# Binder design against a Malikia HPF/RaiA family protein

The site on this ribosome-associated protein mixes two kinds of chemistry. Its helices expose hydrophobic side chains among many arginines, so a binder has to cover nonpolar surface while accommodating positive charges that are costly to take out of water.

Target sequence: MNVLIESSRSGEPQAWRQQVEQRVRSVLHRLQGQVQQARVSLRDINGPKGGVDKQCQIMLTTAGYGQLVIVSKAEDAQGALNQALQRATHSLARLWQRKRRPARQASLA

The starting design, a 94-residue minibinder: QPLNPFEFYFDLIFAVYAWEARQLFQELKAAGRAEEARRLAREFRRAIRRIRRKFQRRARRGGDFLSEEDEDELEEEVSRAFREYKRRVRRILQ

Here is the predicted structure of the unmutated complex.
């Protein structure tokens, strides 16, 4: 599984990128045979409240489900990442189980 | 290939919660509350184990796969158990 970490925030330490990558690999470990690439993007955005919100986008390139795109926002980068990862793992888990159900489903289109 | 479809499903659902629970545990330890951290972690793990066993039995009746209704119920029960754990940690750290 290829993991790419992208950030529009300047000056992010290499250690931070490594921690995010390690977390993504740990969370998606069970699906590494089906997830070909996980692209994680973090951006600063201006919210209507006048504060800076963080946006996390996770794009998963999968062998059997095409691409999944998850976007989450929070007041800090860790919160945006956590929410995005949680949504991504739940979506993958449901897709994985539904695709692996026995062939009875092949007749349902 | 996964050996047990239900265990694969559960591990994926729980992965982020497991990481967040570890962070909350470390926060309690850093605040000097290690005994409370261990107690709350044991209670959380016990609740998660009970949920896992409940839905594992249901999955066996469907060839090791959950119905869509059981997927929703499992996710809600795990979410609820985690929210309770987080609430208790937050109260101690207040």
């Amino acid at each position: 599984m290829n993991v790419l970490i992208e950030s529009s925030r300047s000056g992010e330490p290499q250690a931070w990128r490594q921690q995010v990558e390690q977390r993504v690999r740990s969370v998606l470990h069970r699906l590494q045979g089906q997830v070909q690439q996980a692209r994680v993007s973090l951006r600063d955005i201006n919210g209507p409240k006048g504060g800076v919100d963080k946006q996390c986008q996770i794009m998963l390139t999968t062998a059997g489900y095409g691409q999944l795109v998850i976007v989450s926002k929070a007041e800090d980068a860790q919160g945006a990442l956590n929410q995005a990862l949680q949504r991504a793992t739940h979506s993958l888990a449901r897709l994985w189980q539904r695709k692996r159900r026995p062939a009875r489903q092949a007749s349902l289109a | 290939q996964p050996l047990n479809p239900f265990e694969f499903y559960f591990d994926l659902i729980f992965a982020v919660y497991a990481w967040e629970a570890r962070q909350l545990f470390q926060e309690l330890k850093a605040a000097g509350r290690a005994e409370e951290a261990r107690r709350l972690a044991r209670e959380f793990r016990r609740a998660i184990r009970r949920i896992r066993r409940k839905f594992q039995r249901r999955a066996r009746r469907g060839g090791d796969f959950l119905s869509e209704e059981d997927e929703d119920e499992l996710e809600e029960e795990v979410s609820r158990a985690f929210r309770e754990y987080k609430r208790r940690v937050r109260r101690i750290l207040q």

Every structure and outcome here reflects how a prediction model sees the interface, and none comes from an experiment.

At the start, the binder's first helix lies across target Val27, Leu31, Ala93 and Trp96. The loop carrying binder Phe65 and Leu66 meets target Gln97 and Arg101, and acidic residues on the binder's third helix face target Arg94, Arg98 and Arg101. Each variant is made from the best design so far and compared with it.

1. P5Q with E71K is predicted to weaken binding. In the binder's third helix, Glu71 forms salt bridges with target Arg98 and Arg101; lysine loses both and lies against target Arg94 and Gln97. Binder Gln5 keeps proline's contact with target Trp96 and adds others, so the charge reversal is the likelier cause.

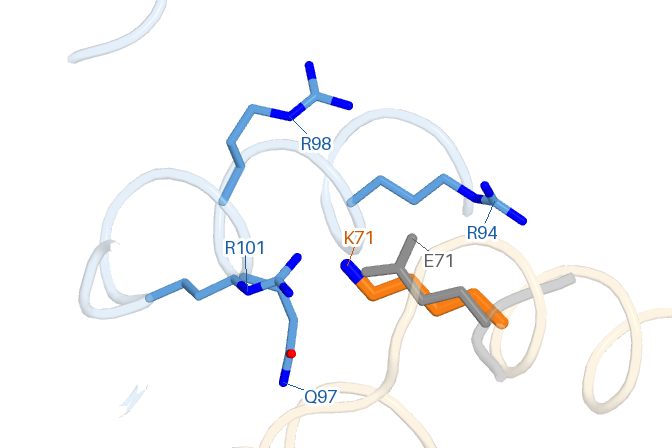
E71K near target Arg94, Gln97, Arg98 and Arg101, with the old side chain gray, the new one orange and target residues blue. Only one of the repeated predictions is pictured each time, with dashes for its possible hydrogen bonds; the text goes by what most predictions agree on, which may be fewer bonds.

2. With Y9D and L66R, computed binding goes down sharply. Binder Tyr9, in the first helix, normally rests on target Ala93, Arg94 and Gln97, but this variant cannot be placed reliably. Losing the ring and adding a positive loop residue near target Arg101 are both plausible costs.

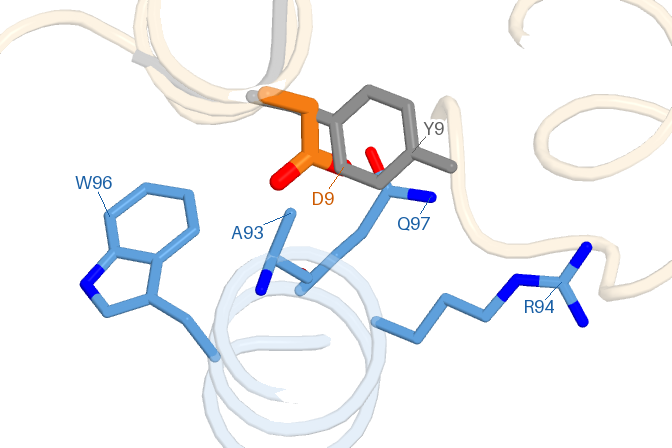
Y9D laid onto the earlier design's pose, beside target Ala93, Arg94, Trp96 and Gln97.

3. Under I13S, W19A and L66Q, the modelled interaction gets weaker. Serine gives up binder Ile13's packing against target His90 and Ala93, while binder Ala19 still touches target Arg23 and binder Gln66 hydrogen-bonds to target Arg101. The binder also shifts position, perhaps because its first helix has lost nonpolar bulk.

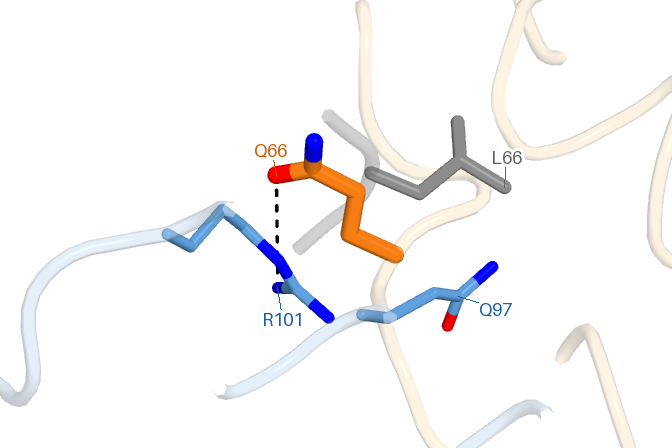
L66Q with target Gln97 and Arg101.

4. Y9R plus E20R is expected to hurt badly. The edits replace the binder's Tyr9 ring and a glutamate at the fringe of target Asn82 and Gln86. No dependable binding arrangement emerges, so repulsion from the arginine-rich site is only an inference.

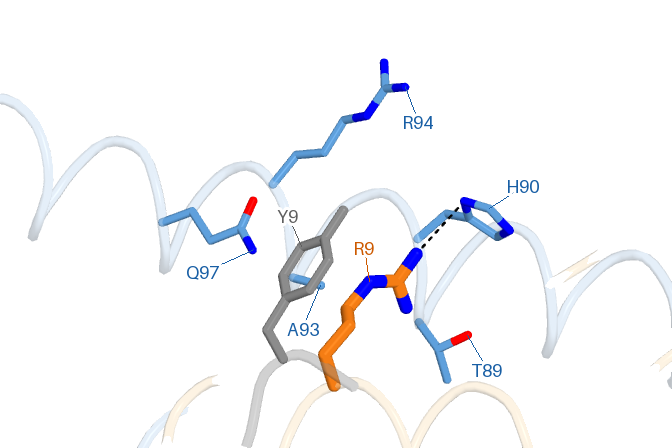
Y9R among target Thr89, His90, Ala93, Arg94 and Gln97.

5. Combining Y9I, L66H and D72T makes the modelled interaction much weaker. Binder Ile9 still reaches target Ala93 and Gln97 but misses Arg94, and threonine loses binder Asp72's salt bridge to that same arginine. Binder His66 keeps only one of two backbone hydrogen bonds. These losses may add up, along with lost packing at binder Ile13 and Val16.

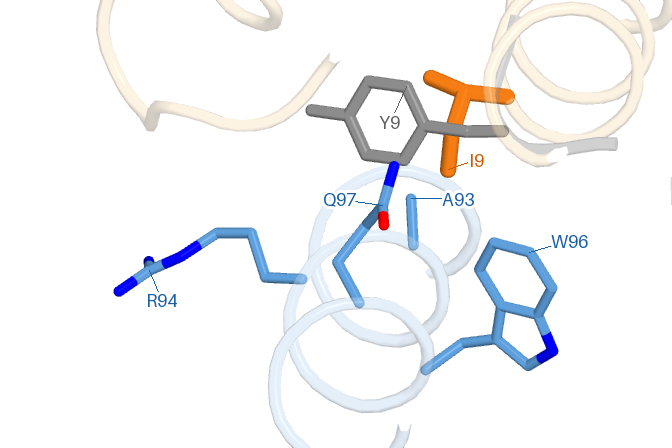
Y9I beside target Ala93, Arg94, Trp96 and Gln97.

6. E68Q and E71R send computed binding far down. The salt bridges from these positions to target Arg98 and Arg101 disappear, binder Arg71 sits close to target Arg94, and binder Leu66 loses its backbone hydrogen bonds. As with E71K, a positive charge here seems poorly suited to its neighbours.

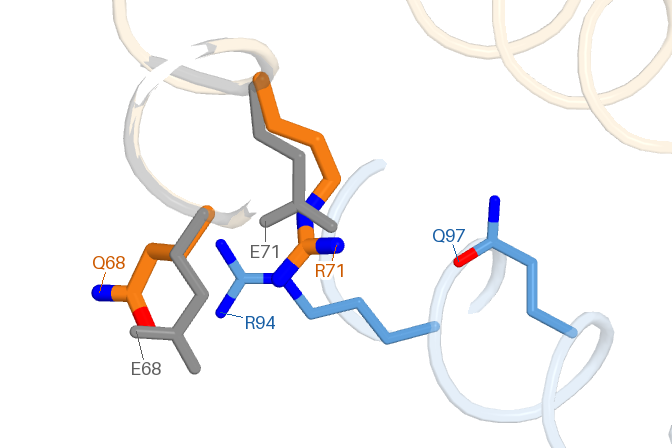
E71R and E68Q near target Arg94 and Gln97, with the old binder laid onto the new pose.

7. Together, P5V, Y9W and S67Q are predicted to weaken binding. Binder Val5 retains contact with target Trp96, and the loop's Gln67 stays peripheral. Binder Trp9 covers target Ala93 and Gln97 but not Arg94, suggesting that a larger aromatic ring does not reproduce tyrosine's fit.

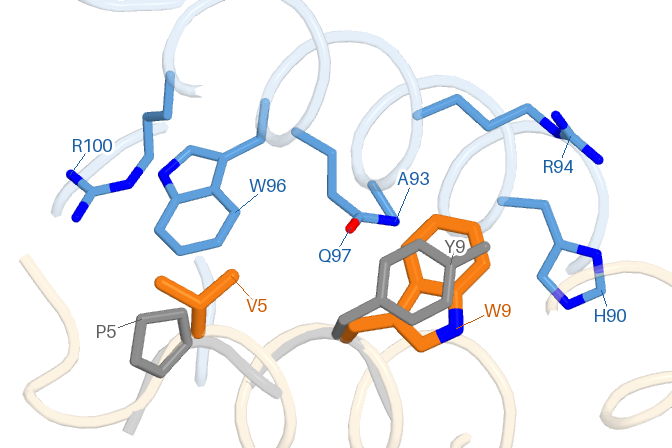
Y9W and P5V with target Ala93, Arg94, Trp96 and Gln97.

8. The pair V16F and E68L is expected to hurt considerably. Binder Val16 nestles against target Val27, Leu85 and Gln86, whereas phenylalanine meets only Asn82 and Gln86, possibly because it is too bulky for that space. Binder Leu68 still touches target Arg98 but cannot form the salt bridge. Either edit could be responsible.

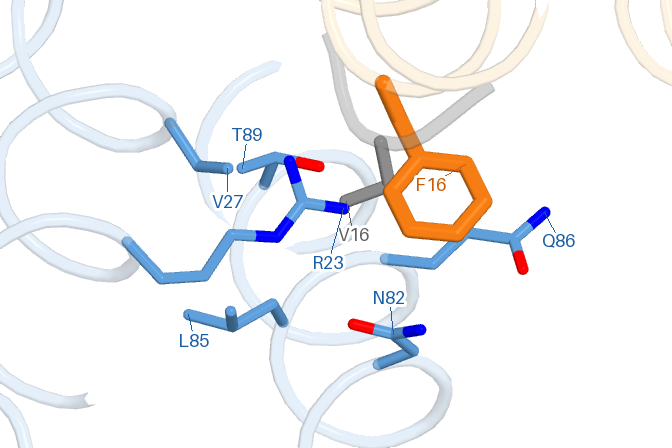
V16F among target Val27, Asn82, Leu85 and Gln86.

9. With L12V and E68D, the modelled interaction gets stronger, and both edits are carried forward. In the binder's first helix, Val12 keeps leucine's contacts with target Leu31 and Ala93 and adds Thr89. Binder Asp68 pairs with target Arg101 as well as Arg98. Each edit shortens a side chain while preserving its chemistry, which may allow a closer fit.

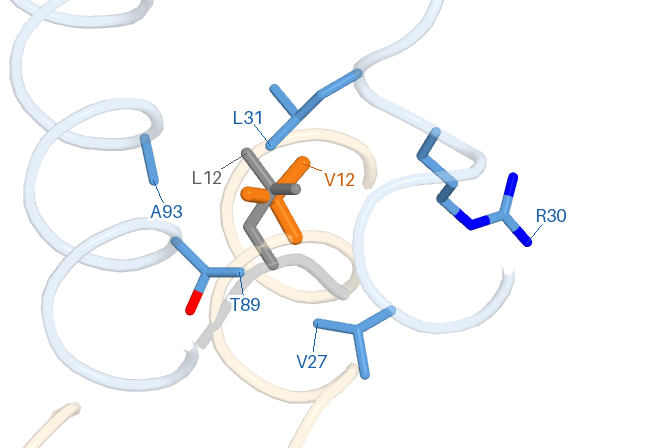
L12V beside target Val27, Arg30, Leu31, Thr89 and Ala93.

10. F65Y with F82M is predicted to strengthen binding, making this the best design so far. The binder loop's Tyr65 lies against target Gln97, Arg100, Arg101 and Pro102, just as phenylalanine does. Binder position 82, in the third helix, has no lasting target contact before or after. The contacts do not explain the gain.

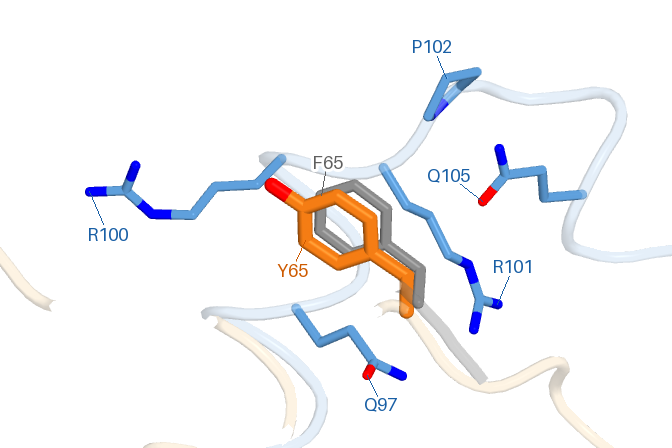
F65Y with target Gln97, Arg100, Arg101 and Pro102.

11. After P5L and I13L, computed binding goes down steeply. Binder Leu5 keeps target Trp96 and adds Arg100, but binder Leu13 only grazes target Gln86 and His90, where isoleucine makes firmer contact. Binder Tyr9 also loses target Arg94. Side-chain branching at position 13 may matter, though replacing the proline could contribute too.

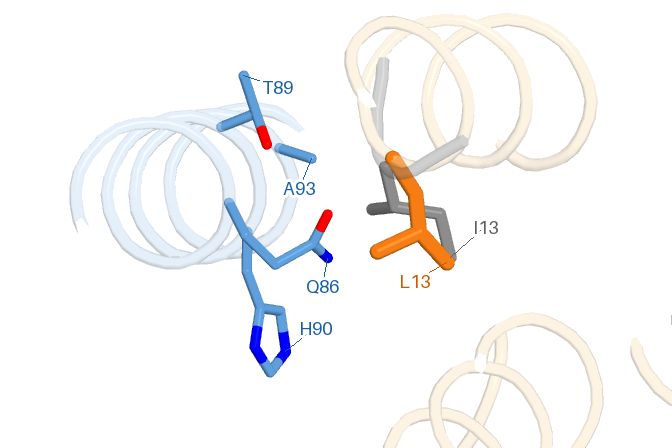
I13L near target Gln86, Thr89, His90 and Ala93.

12. Q1E, W19E and E71N leave computed binding about level and are not kept. Binder Asn71 loses glutamate's salt bridges, and the binder's first residue loses a hydrogen bond to target Arg100. Meanwhile, binder Glu19 gains a salt bridge to target Arg23 and a hydrogen bond to Ser26. Gains at one end of the site may offset losses at the other.

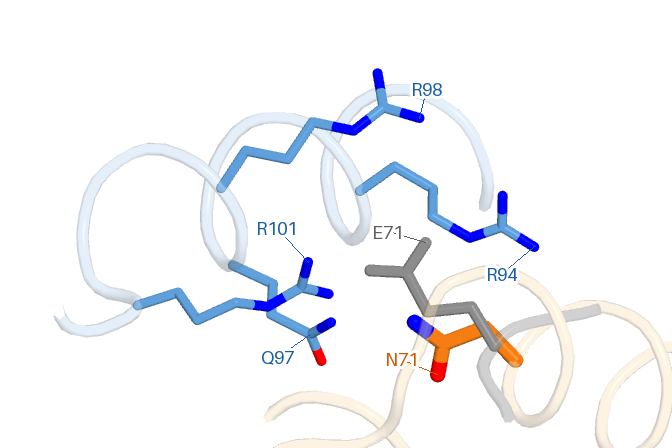
E71N among target Arg94, Gln97, Arg98 and Arg101.

13. L66H plus E75Q is predicted to weaken binding greatly. Binder His66 preserves the loop's backbone hydrogen bonds, while the third helix's Gln75 keeps target His90 but loses the salt bridge to Arg94. Binder Tyr9 and Glu71 also stop packing against that arginine. The lost charge may contribute, but the histidine cannot be excluded.

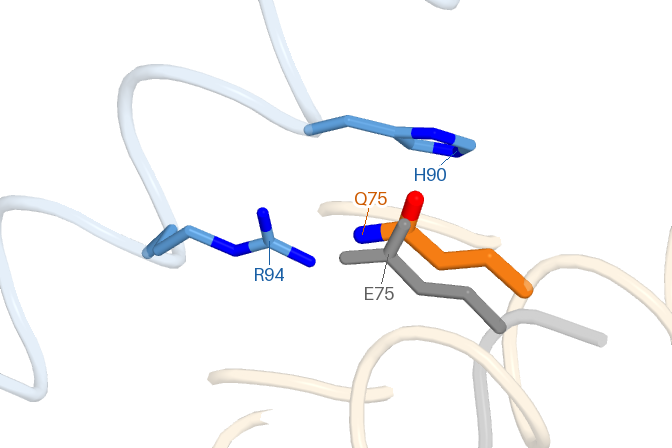
E75Q beside target His90 and Arg94.

14. The set P2K, Y9K and D68Q is expected to hurt severely. It replaces a binder proline touching target Trp96, the Tyr9 ring, and an acid paired with target Arg98 and Arg101. The resulting complex is too uncertain to interpret, but every edit makes the binder more positive, which probably disfavors this site.

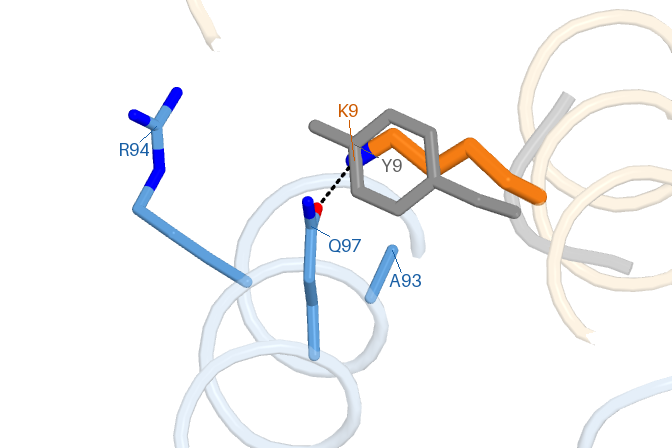
Y9K with target Ala93, Arg94 and Gln97.

15. With V16S, E69V and E75L, the modelled interaction hardly changes, and the edits are not kept. Binder Ser16 retains only target Gln86 from valine's contacts, and binder position 69 is marginal either way. Binder Leu75 touches target His90 without the Arg94 salt bridge, so that bridge appears dispensable here. New packing by binder Ile13 and Tyr17 may compensate.

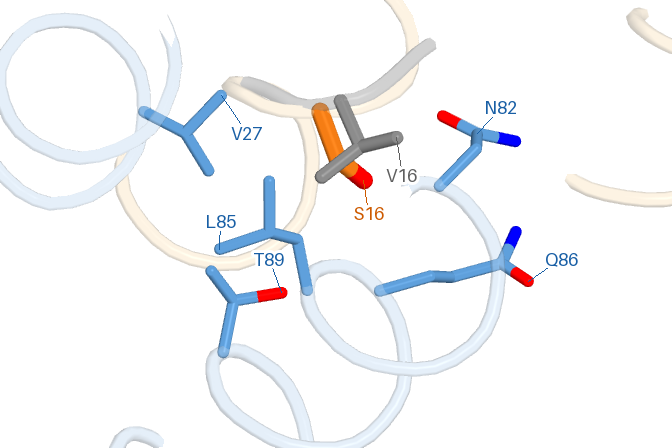
V16S near target Val27, Asn82, Leu85 and Gln86.

16. For V16P, W19Y and Q23E, computed binding goes up, and all three first-helix edits are kept. Binder Pro16 holds target Val27, Leu85 and Gln86 and trades Asn82 for Thr89. Binder Tyr19 extends tryptophan's contact with target Arg23 to Ser26 and Val27. Binder Glu23, at a previously unengaged position, forms a salt bridge with target Arg23 and a hydrogen bond with Gln78. Any of these could supply the gain.

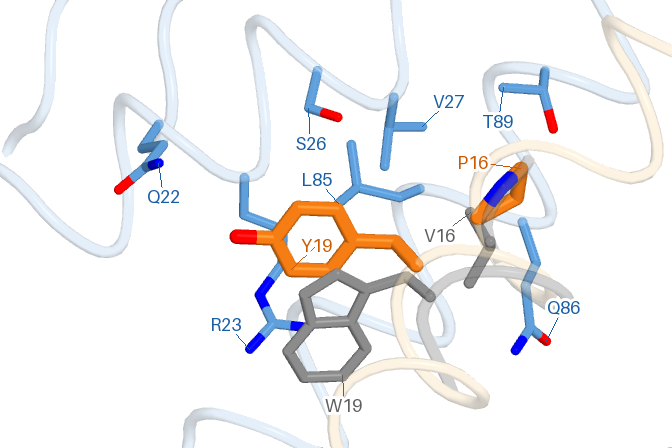
V16P and W19Y with target Arg23, Ser26, Val27, Leu85, Gln86 and Thr89.

The best design overall is variant 16, which carries L12V, V16P, W19Y, Q23E, F65Y, E68D and F82M. Its interface is confidently modelled, and its predicted binding is far stronger than the starting design's.

Final sequence: QPLNPFEFYFDVIFAPYAYEARELFQELKAAGRAEEARRLAREFRRAIRRIRRKFQRRARRGGDYLSDEDEDELEEEVSRAMREYKRRVRRILQ

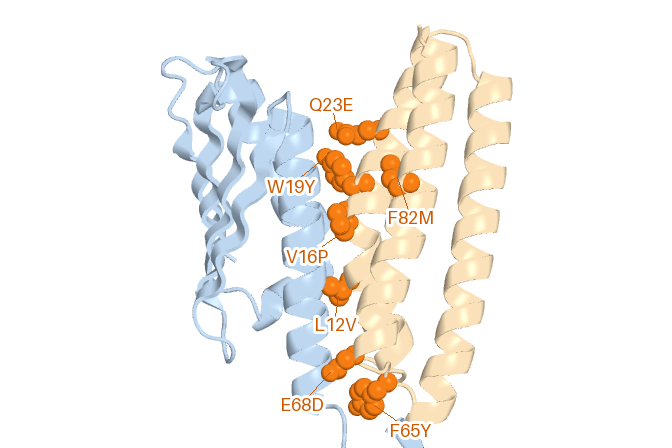
The whole final complex, with the target pale blue, the binder pale orange and side chains that differ from the start as orange spheres.

The predictions favor a binder whose first helix offers a closely fitted nonpolar face. That means Phe8 against target Leu31 and Trp96, Tyr9 across target Ala93, Arg94 and Gln97, Ile13 against target His90, and compact residues at binder positions 12 and 16. Binder Tyr19 and Glu23 extend this face toward target Arg23. In the binder's loop, the favored arrangement is an aromatic ring at 65 and backbone hydrogen bonds from Leu66.

Around this packing, the predictions favor acids: binder Asp11 for target Arg30, and binder Asp68, Glu71 and Asp72 for target Arg94, Arg98 and Arg101. An individual salt bridge can sometimes be given up when other contacts are gained. They disfavor added positive charge, a bulky ring at binder position 16, and the tested replacements of binder Pro5, Tyr9, Ile13 and Leu66. Because every variant combines edits, these preferences are inferred from patterns, and no single edit's effect is isolated.